The target is RsfS, the bacterial ribosomal silencing factor, and the binder is a nanobody. Its site combines a strand surface rich in hydrophobic side chains with neighboring loops and tyrosine-bearing helices. All structures and changes in binding described here come from computation, not measurement.

Target sequence: MNIDKLAQAIEVLTDMKARDGKIIEVGPYCSYADYFVVVSATSTVHAQAMSSALRSLANGSANPEGYNTGQWILNDLGDIVVHIFLQETRSYYQFDKLWSHAPTVAIDFTPGQHQDIHKQVLSM

Starting nanobody, numbered sequentially rather than by an antibody scheme: QVQLQESGGGLVQAGGSLRVSCAASGRTSSIMAMAWFRQAPGKEREFLAAMIGRRIAVYGDSVRGRFTISRDYAKNSVDLQLDGLRPEDTAVYYCAAYAVEDDDDGTELIEYWGQGTQVTVSS

Predicted structure:
Amino acid sequence: MNIDKLAQAIEVLTDMKARDGKIIEVGPYCSYADYFVVVSATSTVHAQAMSSALRSLANGSANPEGYNTGQWILNDLGDIVVHIFLQETRSYYQFDKLWSHAPTVAIDFTPGQHQDIHKQVLSM
Amino acid sequence: QVQLQESGGGLVQAGGSLRVSCAASGRTSSIMAMAWFRQAPGKEREFLAAMIGRRIAVYGDSVRGRFTISRDYAKNSVDLQLDGLRPEDTAVYYCAAYAVEDDDDGTELIEYWGQGTQVTVSS
Repeated sequence: MNIDKLAQAIEVLTDMKARDGKIIEVGPYCSYADYFVVVSATSTVHAQAMSSALRSLANGSANPEGYNTGQWILNDLGDIVVHIFLQETRSYYQFDKLWSHAPTVAIDFTPGQHQDIHKQVLSM
Repeated sequence: QVQLQESGGGLVQAGGSLRVSCAASGRTSSIMAMAWFRQAPGKEREFLAAMIGRRIAVYGDSVRGRFTISRDYAKNSVDLQLDGLRPEDTAVYYCAAYAVEDDDDGTELIEYWGQGTQVTVSS
């Protein structure tokens, strides 16, 4: 289980002021990863900054797909893929609907709030 | 400006297999994901599988273990291998592409659909 890397990624995204975050257990539905983390950005520059902040956790050295547009950036952390969407893109594709029957946990990005990711993921 | 062309549908006996293919053309570098859906008469369109980016395959719950999505990145196409087909898999199979394109007013979010290919599974 890669919960420590998941918690590290969420801490980075919290520090970078990500919005509308969810952790989705995709293992039964995805051959590549166990978890998606899905967040929204307020601008393309904000999305790119969040992606850059995740680079130390990245699996491999390849540039993240979608980085140049900042609309939908795929950040491959190994067993975890962080989807950074510009808010408009996320709403348009209704990405959240695809996972309506997968276990999900909302991420509390409130500054100064401690969220126990380990406990929440175990309760999924 | 992306065009999608499905192929590979047809009639097959129960227990059989088919491969449906979706070729993308035009401004394909803007595509972030390609997906397969199906729609049987009188039913809502159902998500089957998606290829997100180069290699992230995801599947709908109803088709796990029977259908396999693959991407030929050089051809900008995705295929869906349909194994263990049953009469209830009879439907029109649709390809979709999800693209992010720039224009004068900013970045556009475009959903493209093919015309569909009929898969019919006889008992």

The nanobody's CDR1 and CDR2 cover target Trp72, Leu74 and Phe36 and reach the loops holding Tyr32 and Glu65. CDR3 lies against target Thr69, Gln71, Tyr92 and Tyr93. Every substitution is made in the nanobody, and each variant is compared with the parent sequence, meaning the best design up to that point.

According to the prediction, the tyrosine 98 to asparagine variant binds far better than the parent sequence. Both side chains at this CDR3 position rest against target Tyr93, but nanobody Leu109 now reaches that ring too. The smaller residue may let the loop settle closer. The substitution is carried forward.

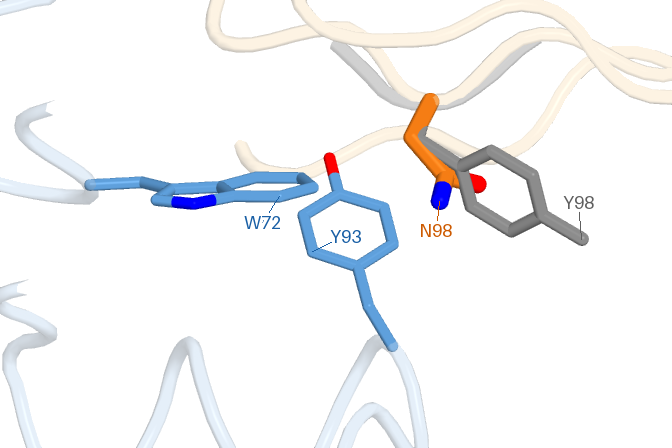
Tyrosine 98 to asparagine beside target Trp72 and Tyr93, with the old side chain gray, the new one orange and target residues blue. Each close-up shows one of several predicted models, with close polar atoms joined by dashes; the text goes by what most predictions agree on, which may be fewer bonds.

Judged against the parent sequence, arginine 55 to lysine (CDR2) with threonine 107 to glutamine (CDR3) confers greatly diminished predicted binding. Lysine adds a hydrogen bond to target Tyr32 and a salt bridge to Asp76, while glutamine trades packing on target Gln71 for a backbone hydrogen bond. However, nanobody Ala99 and Leu109 lose their backbone bonds to target Tyr93 and Tyr92, which may outweigh the gains. Neither substitution is kept.

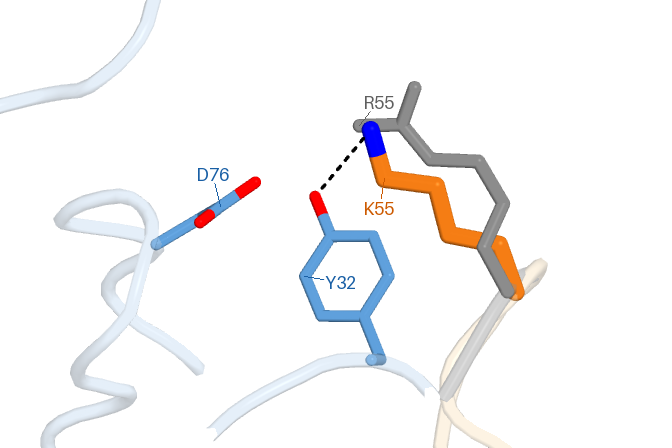
Arginine 55 to lysine, with target Tyr32 and Asp76.

Relative to the parent sequence, alanine 99 to leucine seems to strongly disfavor complex formation in the model. This CDR3 residue keeps its backbone hydrogen bond to target Tyr93, and the extra bulk gains nothing. The contacts do not explain the loss, and alanine stays.

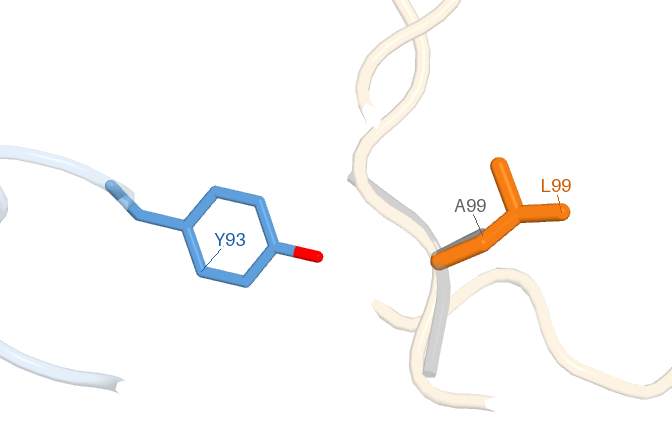
Alanine 99 to leucine, with target Tyr93.

The isoleucine 110 to leucine variant is predicted to bind about as well as the parent sequence. This CDR3 position bonds to target Tyr93 through its backbone, which either isomer can do. The parent sequence is unchanged.

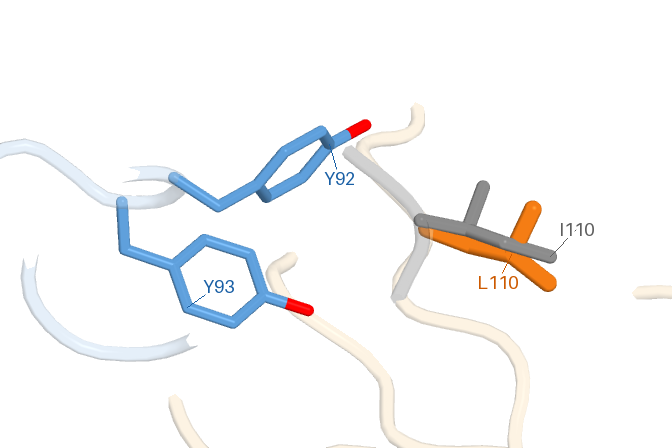
Isoleucine 110 to leucine, with target Tyr92 and Tyr93.

Against the parent sequence, glycine 53 to asparagine confers much weaker computed binding and is dropped. The CDR2 glycine only grazes target Glu65 and Leu74, and the variant cannot be placed reliably on the target. A side chain may crowd this spot or disturb a turn that needs glycine.

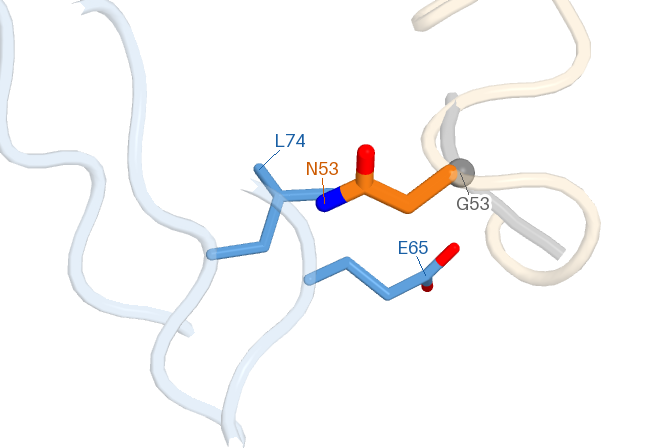
Glycine 53 to asparagine, overlaid on the earlier design's pose, with target Glu65 and Leu74.

Methionine 32 to alanine (CDR1) with isoleucine 110 to tyrosine (CDR3) is predicted to strongly disfavor complex formation, and the parent sequence stands. No dependable pose emerges. Alanine is probably too short to replace methionine against target Gly66, Trp72 and Leu74, but the bulky tyrosine could also be responsible.

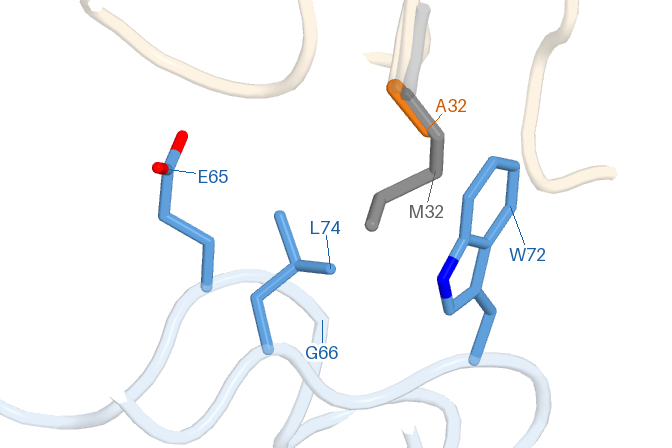
Methionine 32 to alanine, overlaid on the earlier design's pose, with target Glu65, Gly66, Trp72 and Leu74.

According to the prediction, the variant combining arginine 54 to leucine, aspartate 102 to leucine and leucine 109 to phenylalanine binds far worse than the parent sequence. In CDR2, Leu54 preserves the contacts with target Glu65 but lacks a charge to complement it. In CDR3, Leu102 gains packing on target Thr69, while Phe109 picks up target Glu88 and leaves Tyr93. Losing the charge or the Tyr93 contact could matter, and all three substitutions are discarded.

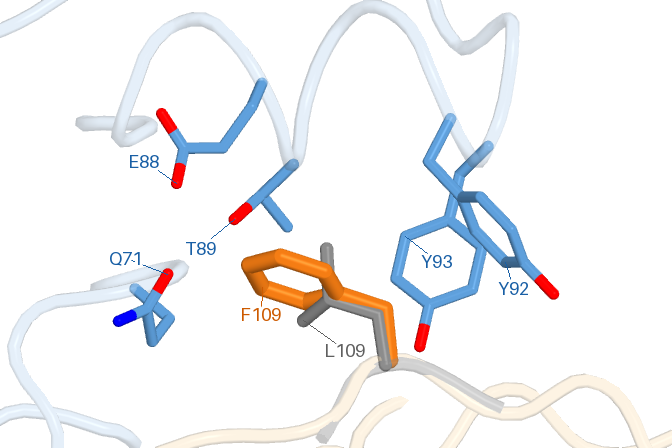
Leucine 109 to phenylalanine, with target Gln71, Glu88, Thr89, Tyr92 and Tyr93.

Judged against the parent sequence, serine 30 to glycine with glutamate 111 to isoleucine confers improved predicted binding. CDR1 position 30 makes no lasting contact with either residue. In CDR3, glutamate merely brushes target Tyr92, whereas isoleucine lies against both Tyr92 and Tyr93. A nonpolar side chain on these rings is a plausible source of the gain, although the glycine may contribute. Both enter the parent sequence.

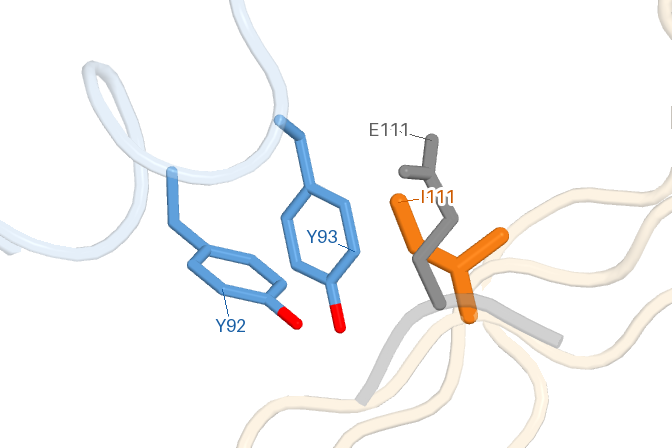
Glutamate 111 to isoleucine, with target Tyr92 and Tyr93.

Relative to the parent sequence, arginine 55 to lysine, threonine 107 to glutamine and leucine 109 to valine together seem to favor the modelled complex. Lys55 adds a hydrogen bond to target Tyr32. Where threonine only rested on target Gln71, Gln107 hydrogen-bonds to it and to the Thr69 backbone. Val109 gives up the backbone bond to target Tyr92 but adds Gln71 to its packing on Thr89, Tyr92 and Tyr93. The first two substitutions fared poorly as a pair, so their value appears to depend on the valine, the updated parent sequence, or both. All three are carried forward.

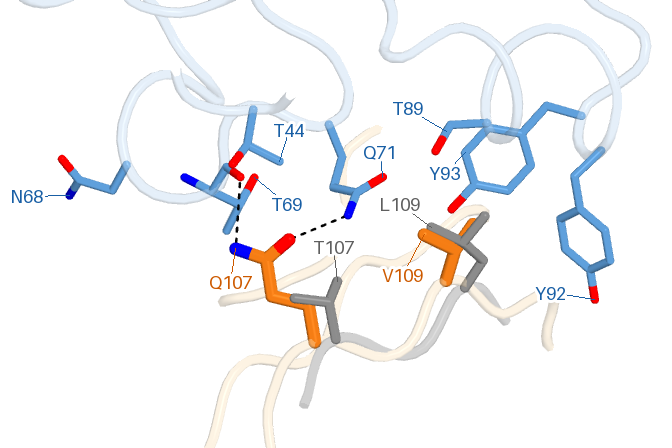
Leucine 109 to valine and threonine 107 to glutamine, with target Thr44, Asn68, Thr69, Gln71, Thr89, Tyr92 and Tyr93.

The variant with asparagine 98 to phenylalanine and isoleucine 111 to glutamate is predicted to bind far worse than the parent sequence. Phe98 leaves target Tyr93 and only skims Trp72, and Glu111 exchanges both target tyrosines for a hydrogen bond to Gln94. Nanobody Ala99 also loses its bond to target Tyr93, and Gln107 loses target Thr69. CDR3 appears to loosen broadly, and neither substitution is kept.

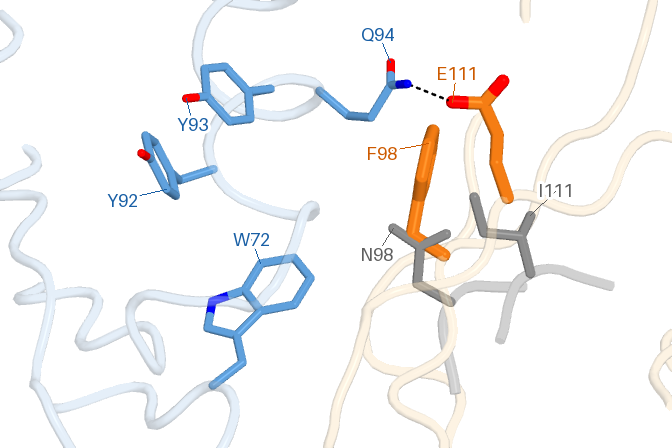
Isoleucine 111 to glutamate and asparagine 98 to phenylalanine, with target Trp72, Tyr92, Tyr93 and Gln94.

Against the parent sequence, arginine 54 to lysine, alanine 57 to threonine and asparagine 98 to leucine confer sharply diminished computed binding and are set aside. The original residues contact target Glu65, lightly touch the Tyr29 to Ser31 loop and rest on Tyr93, respectively. The variant's placement is uncertain, so the cause cannot be traced.

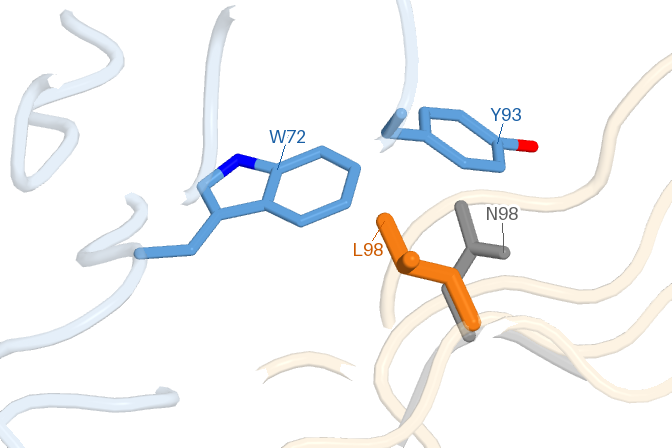
Asparagine 98 to leucine, with target Trp72 and Tyr93.

Arginine 54 to asparagine alone seems to strongly disfavor the predicted complex, leaving the parent sequence in place. Arginine lies along target Glu65 and forms a backbone hydrogen bond with it, whereas the variant has no reliable pose. Given the losses in the leucine and lysine combinations, arginine's particular reach and charged head may both matter.

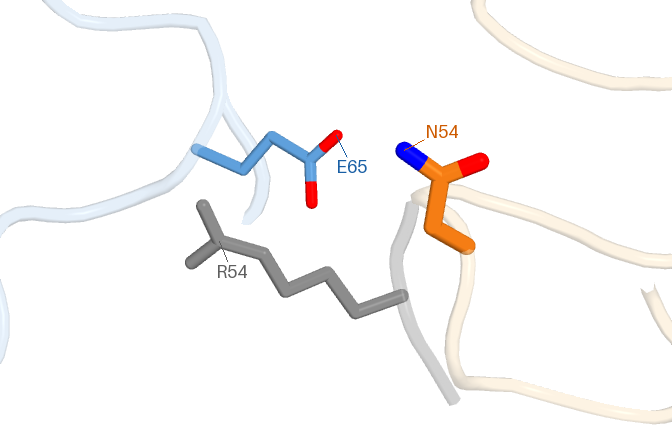
Arginine 54 to asparagine, with target Glu65.

According to the prediction, the asparagine 98 to tyrosine variant binds worse than the parent sequence. Tyrosine still touches target Tyr93, and nanobody Met32 gains target Glu65, but nanobody Ile110 loses its backbone bond to Tyr93. This again suggests that a ring here hinders the seating of CDR3. Asparagine stays.

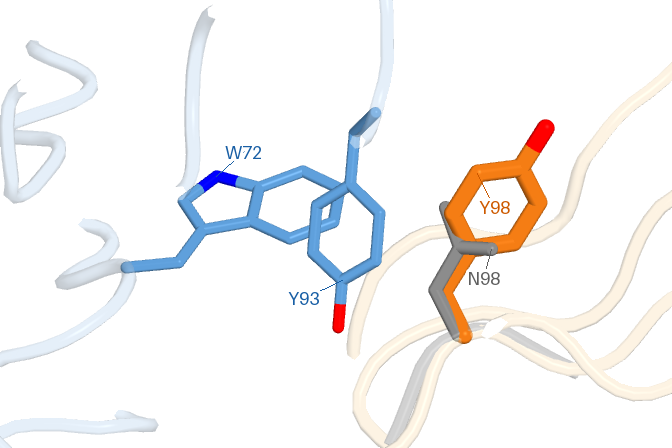
Asparagine 98 to tyrosine, with target Trp72 and Tyr93.

Judged against the parent sequence, glycine 53 to leucine, aspartate 102 to glutamate and isoleucine 110 to leucine confer much poorer predicted binding, and none is kept. The pose is unresolved. Leu110 was neutral earlier and Asp102 hardly meets target Thr69, so suspicion falls on replacing the glycine beside target Glu65 and Leu74.

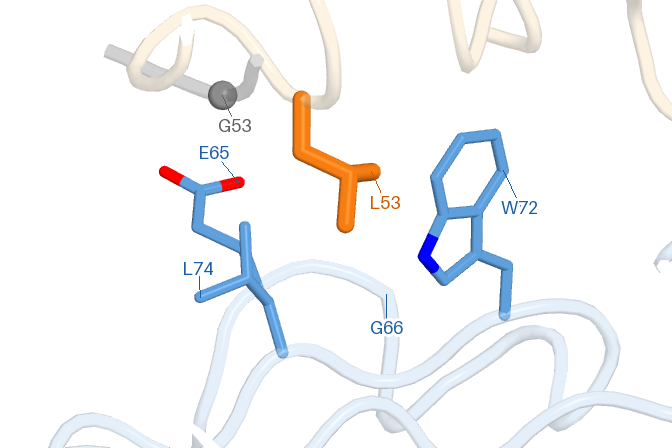
Glycine 53 to leucine, with target Glu65, Gly66, Trp72 and Leu74.

Relative to the parent sequence, isoleucine 52 to methionine, lysine 55 to asparagine and aspartate 102 to asparagine are predicted to strongly disfavor complex formation, and are not retained. No trustworthy pose results. The set alters CDR2 packing on target Trp72, Leu74 and His83 and shortens the side chain bonded to Tyr32, but the individual effects cannot be separated.

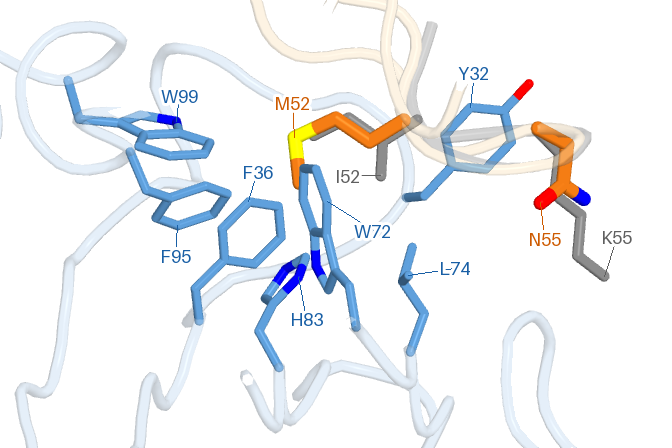
Isoleucine 52 to methionine and lysine 55 to asparagine, with target Tyr32, Phe36, Trp72, Leu74, His83, Phe95 and Trp99.

The best design overall carries Gly30, Lys55, Asn98, Gln107, Val109 and Ile111. It is predicted to bind far better than the starting nanobody, with a confidently modelled interface.

Final sequence: QVQLQESGGGLVQAGGSLRVSCAASGRTSGIMAMAWFRQAPGKEREFLAAMIGRKIAVYGDSVRGRFTISRDYAKNSVDLQLDGLRPEDTAVYYCAANAVEDDDDGQEVIIYWGQGTQVTVSS

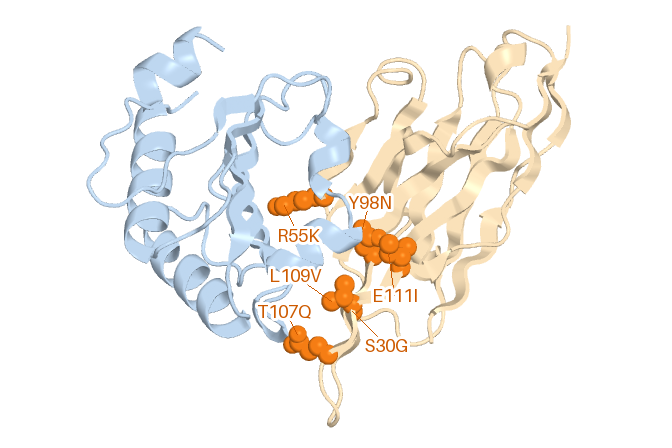
The final complex, with the target pale blue, the nanobody pale orange and side chains that differ from the start as orange spheres.

The predictions favor a binder that covers two hydrophobic areas of RsfS. On the strand surface, nanobody Met32, Ala33 and Ile52 cover target Trp72, while nanobody Ile56 and Val58 meet target Phe36. At the edge, the favored residues are arginine at 54 against target Glu65 and a long polar side chain at 55 against target Tyr32. On the helix, target Tyr92 and Tyr93 suit compact aliphatic residues at 109 and 111, asparagine at 98, and backbone hydrogen bonds to Tyr93 from 99 and 110. In that setting, glutamine at 107 bridges target Thr69 and Gln71.

The predictions argue against replacing the nanobody's Gly53 or Arg54, enlarging Ala99, or putting an aromatic ring at 98. Added polar contacts appear to be a poor trade when they cost CDR3 its hold on the target's tyrosine pair.